# Designing a minibinder for a tetratricopeptide repeat protein

The target is a tetratricopeptide repeat protein from Nonomuraea.

Target sequence: MGEAGDAAGARDQSAALLPIRERVSGAEHPDTLTDRANLAYWSGRAGDVVGARDQSAALLSIRERVLGAEHPDTLADRANLARWSGEAGDVVGARDQFAALVPIRERVSGAEHPDTLADRANLARWSGEAGDVVGARDQFAALVPIRERVSGAEHPDTLTARAHLAYWTRRCEDGNAGSSNENQ

Starting binder sequence: DLEEIFDFFSRRAEDYQRRFIDMLSDNFLSPDHKLKDFKRLLKDAFSDDLSEEDEEERERLIKEFEKLFR

Co-folded model of the target and the binder:
Amino acid sequence: MGEAGDAAGARDQSAALLPIRERVSGAEHPDTLTDRANLAYWSGRAGDVVGARDQSAALLSIRERVLGAEHPDTLADRANLARWSGEAGDVVGARDQFAALVPIRERVSGAEHPDTLADRANLARWSGEAGDVVGARDQFAALVPIRERVSGAEHPDTLTARAHLAYWTRRCEDGNAGSSNENQ
Amino acid sequence: DLEEIFDFFSRRAEDYQRRFIDMLSDNFLSPDHKLKDFKRLLKDAFSDDLSEEDEEERERLIKEFEKLFR
Repeated sequence: MGEAGDAAGARDQSAALLPIRERVSGAEHPDTLTDRANLAYWSGRAGDVVGARDQSAALLSIRERVLGAEHPDTLADRANLARWSGEAGDVVGARDQFAALVPIRERVSGAEHPDTLADRANLARWSGEAGDVVGARDQFAALVPIRERVSGAEHPDTLTARAHLAYWTRRCEDGNAGSSNENQ
Repeated sequence: DLEEIFDFFSRRAEDYQRRFIDMLSDNFLSPDHKLKDFKRLLKDAFSDDLSEEDEEERERLIKEFEKLFR
């Protein structure tokens, strides 16, 4: 079966588990909320991006009430909502949500904490998707040396930042290729 | 290396480059799951190209991807 089948299977298992967990443990029990997070993730991986966004918003609402607006799990829910919102087509909204998250993460966890750097990377990515290709490239260029120092040159987060830098650099070059006359 | 993988997807156009970057950026996926997703992405890219799948290139790209998570 294809890769979409793996994600759909995981989604179906998560969807079947959630009502059982809700009945056994309660709708706001940490295990139930983890199950909701897993369902949202696999729904999006299975192609239901709008469903993933909506499920993430519902989870965020619960986490804000139960844990408070600046709890790390609540902030993670905000980041997931922003991601799926962008994947569903609200690119500017995703950018704006990550822009709001970064200063909160900086205050709560510190400027070089992995979660802060992840939010900065997402802000850069969604800024580029919103049209600021040069800004996205420049932000990933700034992130790479920080990731190298904090996590090491071969850490997956560092490699991911380099991949984004390469991607956004190419986007800058592709945007110039049709209009550049100086070298041709 | 990473540059070789990026070059492969860039020659296919469309959104394969974006799908690769999104897969790398996904904090929910373990390295093993990322490898499975990468193999699927390669299969899709070869299929869309309508060319005969180059097993040597496929195996080389898989090895380069595995190096990212050593």

All structures and outcomes here come from computer prediction, and real binding may differ.

1. What does F6Q+R18K, in the binder's first and second helices, do to the starting design? Result: Predicted binding is improved, and this design becomes the current lead. F6 lay against target A166, Y167 and R170, whereas Q6 rests on A163 and hydrogen-bonds to its backbone. K18 keeps arginine's salt bridge to target E129, remains near the like-charged R125 and adds contact with Y167. Binder R40 also gains a salt bridge to target D6. Either substitution could account for the gain.

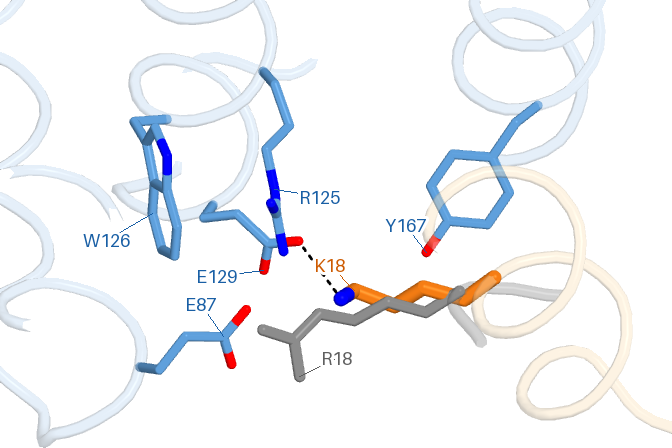
R18K beside target R125, E129 and Y167, with the old side chain gray, the new one orange and target residues blue. Throughout, dashed lines are the polar contacts of just the one model drawn; only those that persist from model to model count as bonds in the text.

2. How does I21V+D22S, in the second helix, compare with the current lead? Result: The pair is predicted to be harmful and is dropped. I21 sat against target A163, H164 and Y167, and D22 formed a salt bridge with R125. The new design cannot be placed reliably on the target, so lost bulk and lost charge are only possible explanations.

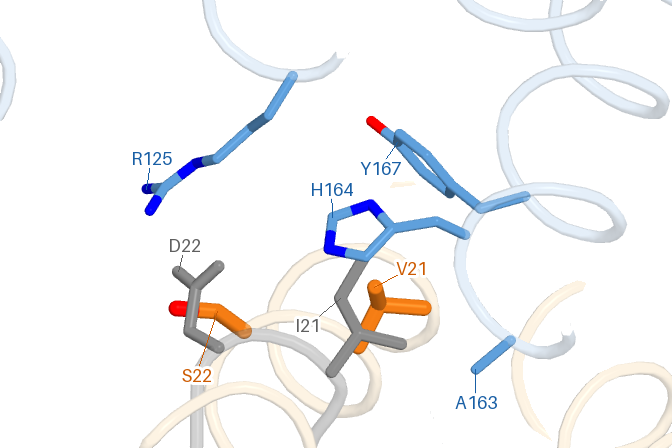
I21V+D22S with target R125, A163, H164 and Y167.

3. What happens when K18E reverses a charge in the second helix? Result: Predicted binding is greatly reduced, and the current lead stays. No dependable binding arrangement emerges. Glutamate might suit the nearby target R125, but it would repel E129, lysine's salt-bridge partner, which suggests that E129 matters more here.

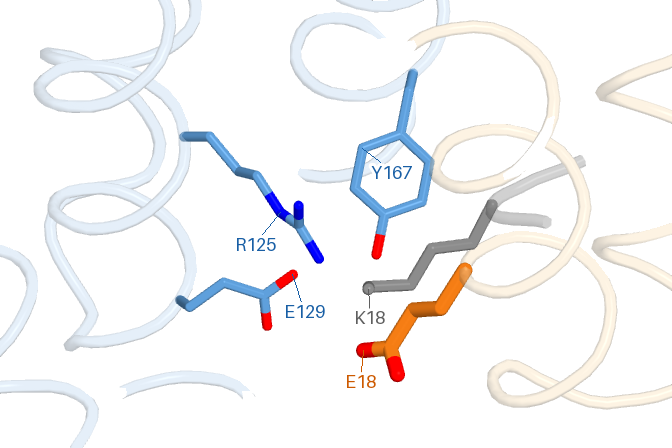
K18E with target R125, E129 and Y167.

4. What if that substitution is paired with one in the first helix, as D7E+K18E? Result: This design is also predicted to be very harmful and is discarded. Binder D7 formed a salt bridge with target R170, and glutamate retains its charge, but the new contacts are uncertain. K18E alone already causes a large loss, so little can be learned about D7E.

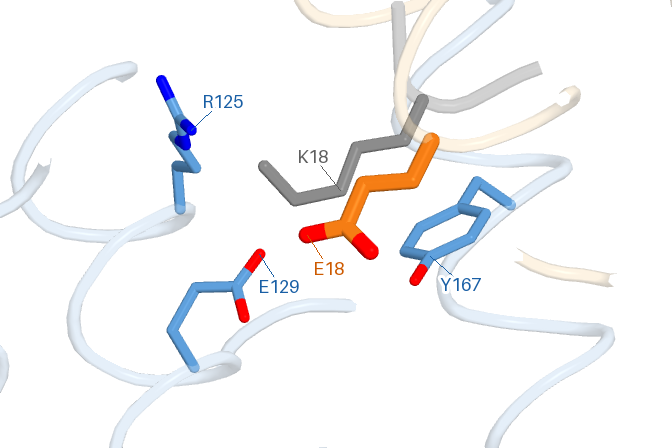
K18E near target R125, E129 and Y167.

5. What is the effect of Q17E in the second helix? Result: Predicted binding is greatly improved, making this the current lead. Like glutamine, E17 lies against target Y167, but it also forms salt bridges with R170 and R171. A negative charge of nearly the same shape probably succeeds by complementing this positive patch. Elsewhere, binder I21 gains a backbone hydrogen bond with target H164, and binder K36 replaces R40 as the partner of target D6.

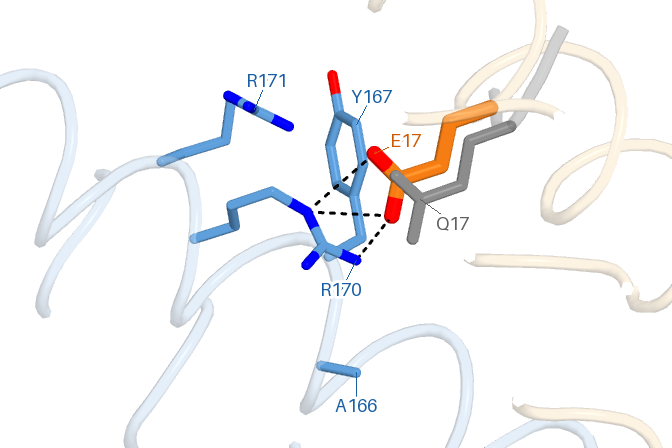
Q17E with target A166, Y167, R170 and R171.

6. How does S10V+I21L, spanning the first two helices, fare? Result: Predicted binding is reduced, so neither substitution is kept. V10 touches target R170 but lacks the hydroxyl through which serine hydrogen-bonded to it. L21 still meets target A163, H164 and Y167, though without the backbone hydrogen bond to H164. Either loss might contribute.

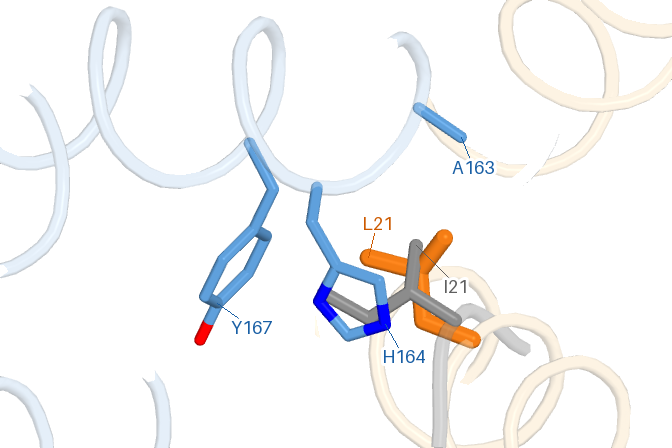
I21L with target A163, H164 and Y167.

7. What follows from Q6L+F28V, in the first helix and the loop after the second? Result: The pair is predicted to be very harmful, and the current lead stands. L6 touches target A166 and cannot make glutamine's hydrogen bond to the A163 backbone. F28 covered target N38 and Y41, while the smaller valine reaches only Y41. Both sites give something up, and their effects cannot be separated.

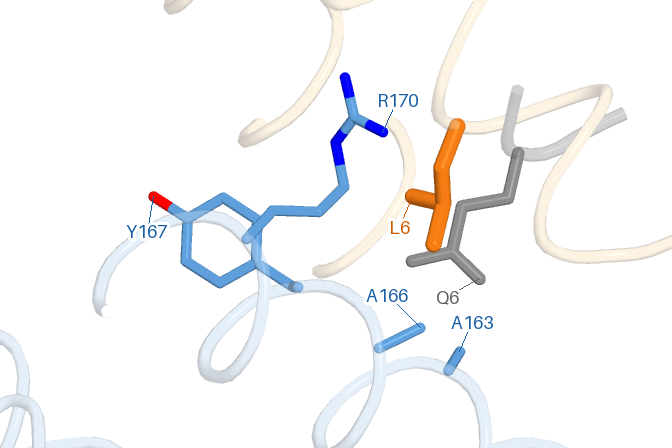
Q6L with target A163, A166, Y167 and R170.

8. How does the second helix respond to K18M+S25H? Result: Predicted binding is sharply reduced, and the design is set aside. The uncharged M18 lies against target R125, H164 and Y167 but has no salt bridge to E129. H25 trades serine's hydrogen bond with target H164 for contact and a backbone hydrogen bond with T160. Binder S10 and E14 also lose their hydrogen bonds to target R170 and Y167, respectively. The added packing apparently does not repay these polar losses.

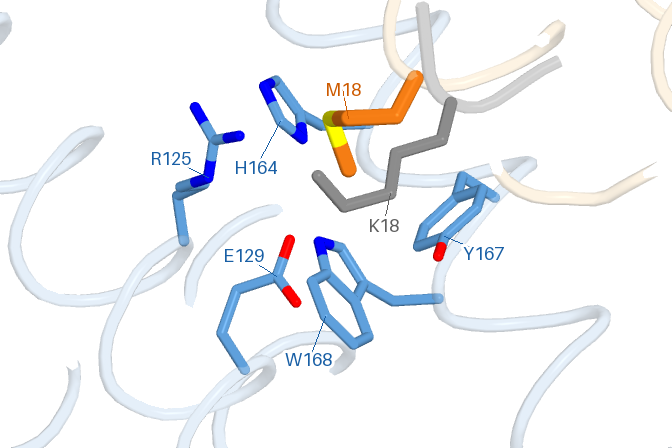
K18M with target R125, E129, H164, Y167 and W168.

9. What does E17P do in the second helix? Result: It is predicted to be highly harmful and is not kept. The model finds no trustworthy placement for the binder. Proline removes the charge that paired with target R170 and R171, and it probably also disturbs the helix because it lacks a backbone amide hydrogen.

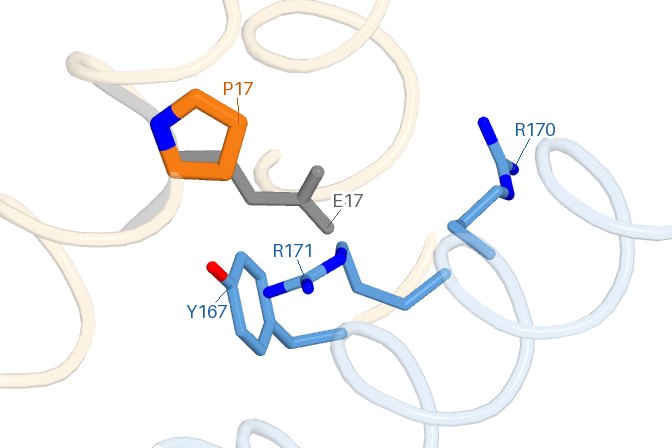
E17P with target Y167, R170 and R171.

10. How does Q6F+D15E, in the first and second helices, compare? Result: Predicted binding is much reduced, leaving the current lead in place. F6 returns to target A166, Y167 and R170, giving up the hydrogen bond to the A163 backbone. Binder E14 also loses its packing against target Y167. Neither D15 nor E15 contacts the target consistently, so position 6 is the likelier cause, though it is not isolated.

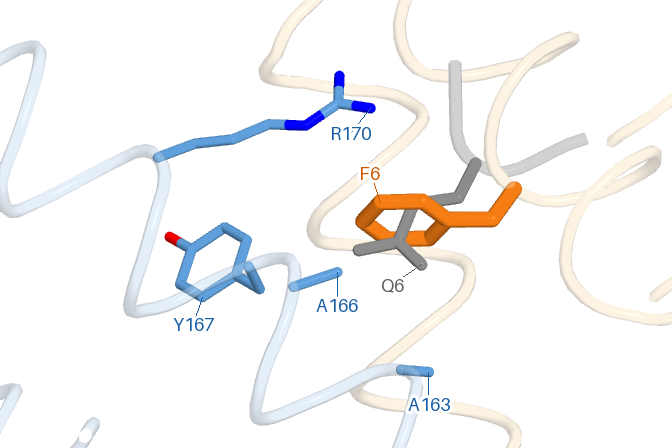
Q6F with target A163, A166, Y167 and R170.

11. What comes of L2F+K36V, in the first and third helices? Result: The combination is predicted to be very harmful and is dropped. F2 meets target L159 and A163, as leucine did. V36 only grazes target D6, with which lysine formed a salt bridge. The binder shifts on the target, and its S10 loses the hydrogen bond to target R170. The bulkier ring, the missing charge or both could be responsible.

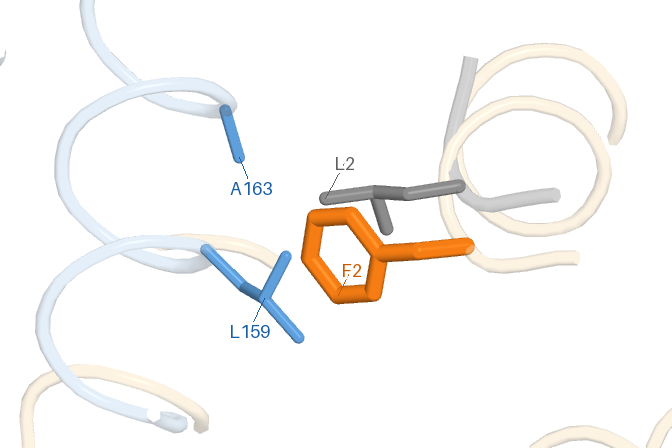
L2F with target L159 and A163.

12. What happens when Q6N shortens a side chain in the first helix? Result: Predicted binding is greatly reduced, so glutamine stays. N6 still touches target A163 but no longer hydrogen-bonds to its backbone. Binder S10 also loses its bond to target R170, and binder K36 its salt bridge to target D6. Asparagine has the same amide group with one carbon less of reach, so length appears to matter along with polarity.

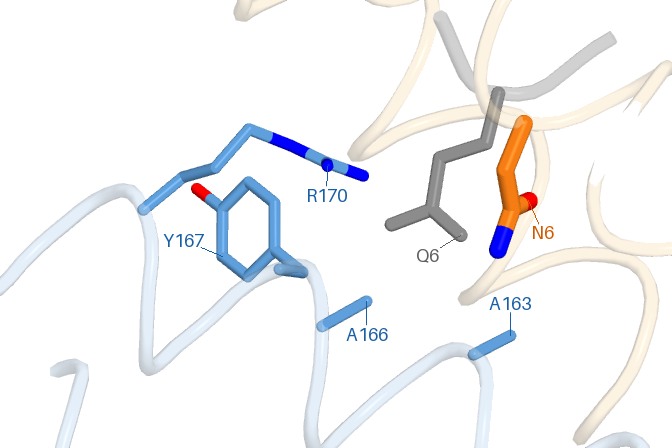
Q6N with target A163, A166, Y167 and R170.

13. What is the effect of H33Q+L68I, in the third and fourth helices? Result: The pair is predicted to be helpful and becomes the current lead. Q33 rests against target W42, as histidine did, while binder L29 loses contact with that residue. L68 only brushed target P156 and L159, whereas I68 sits firmly against L159. A closer hydrophobic fit is a plausible reason, but neither substitution is tested alone.

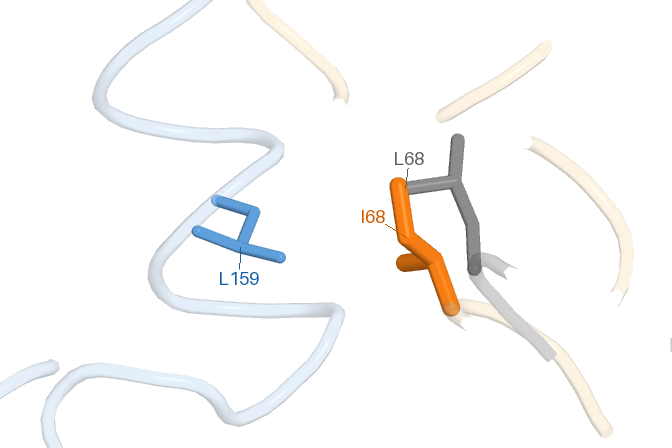
L68I with target L159.

14. How does K18M+D37S, in the second and third helices, fare? Result: Predicted binding is strongly reduced, and the current lead is retained. M18 again exchanges the salt bridge with target E129 for packing around R125 and H164. S37 escapes aspartate's like-charge neighbor, target E3, but loses the salt bridge to R45 and hardly reaches it. The lost charge pairs probably outweigh the relief from repulsion.

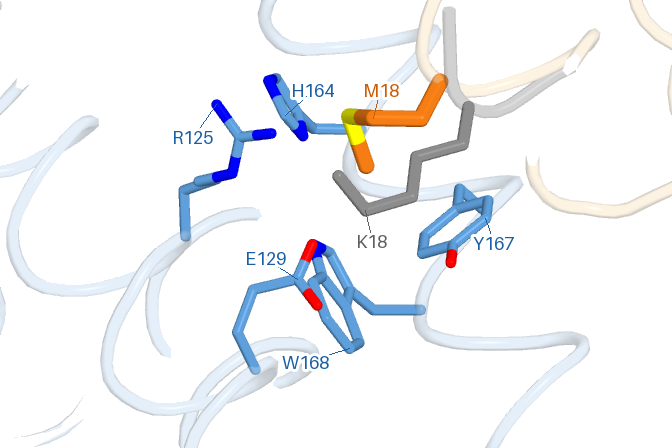
K18M among target R125, E129, H164, Y167 and W168.

15. What about K18M+F28W, in the second helix and the loop that follows it? Result: This design is predicted to be very harmful and is not carried forward. The larger W28 keeps contact with target N38 and Y41 and extends to A37. M18 lacks the salt bridge to target E129, and binder E17 loses its bridge to R171. As in the other K18M designs, binder S10 and E14 lose hydrogen bonds, which points toward methionine as a shared cause.

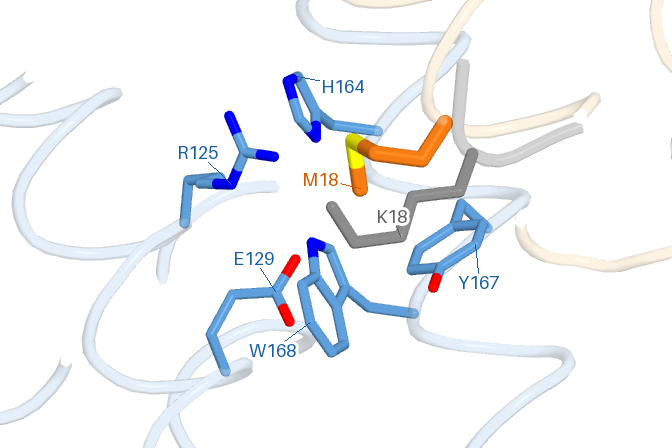
K18M beside target R125, E129, H164, Y167 and W168.

16. What does I21L+F28W, in the same helix and loop, do? Result: Predicted binding is essentially unchanged, and the current lead stays. L21 keeps isoleucine's packing against target A163, H164 and Y167 but not its backbone hydrogen bond. W28 again adds target A37, while binder E17 loses its bridge to target R171. Both substitutions may be tolerated, or their effects may cancel. Tolerance would implicate S10V in design 6 and K18M in design 15.

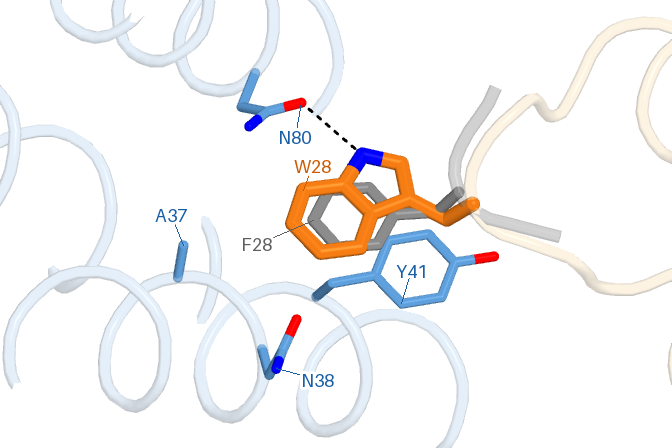
F28W with target A37, N38, Y41 and N80.

17. How does S25N, in the second helix, compare with the current lead? Result: Predicted binding is reduced, so serine is kept. N25 touches target H164 without making serine's hydrogen bond to it. Binder S10 and E14 also lose their hydrogen bonds to target R170 and Y167. A small hydroxyl seems to fit this site better than a larger amide.

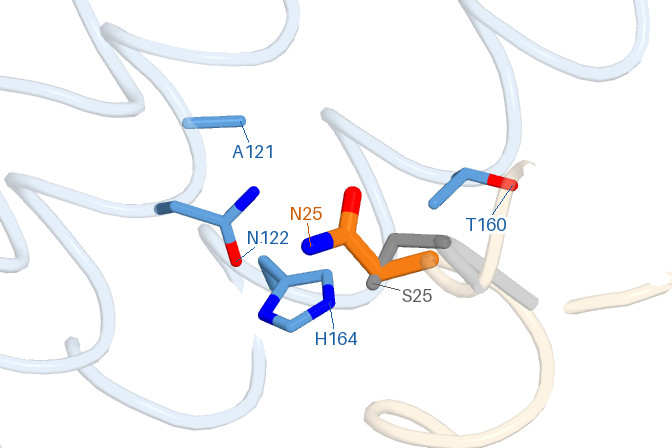
S25N with target A121, N122, T160 and H164.

Design 13 is the best overall. It carries F6Q+Q17E+R18K+H33Q+L68I, has a confidently modelled interface, and its predicted binding is greatly improved over the start.

Final binder sequence: DLEEIQDFFSRRAEDYEKRFIDMLSDNFLSPDQKLKDFKRLLKDAFSDDLSEEDEEERERLIKEFEKIFR

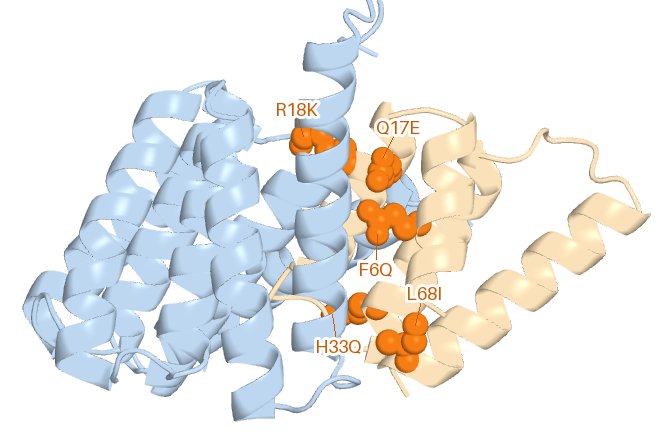
The final complex, with the target pale blue, the binder pale orange and side chains that differ from the start as orange spheres.

The predictions favor a binder whose second helix matches the target's charges. The clearest gain comes from glutamate at binder position 17, facing target R170 and R171, with binder E14 also pairing with R171. Position 18 favors a positive residue for target E129, while binder D22 pairs with target R125.

Hydrogen bonds appear to need the proper reach: glutamine at binder position 6 for the target A163 backbone, serine at 25 for H164 and, less certainly, serine at 10 for R170. For packing, the predictions favor isoleucine or perhaps leucine at 21 against target A163, H164 and Y167, an aromatic ring at 28 against N38 and Y41, and, together with Q33, isoleucine at 68 against L159. Binder D26 and D37 supply further salt bridges to target R83 and R45, though neither is tested alone.

The predictions argue against glutamate at binder position 18, proline at 17, and asparagine at 6 or 25. Evidence from paired substitutions also cautions against hydrophobic residues at 6 or 18 and against giving up salt bridges for extra packing.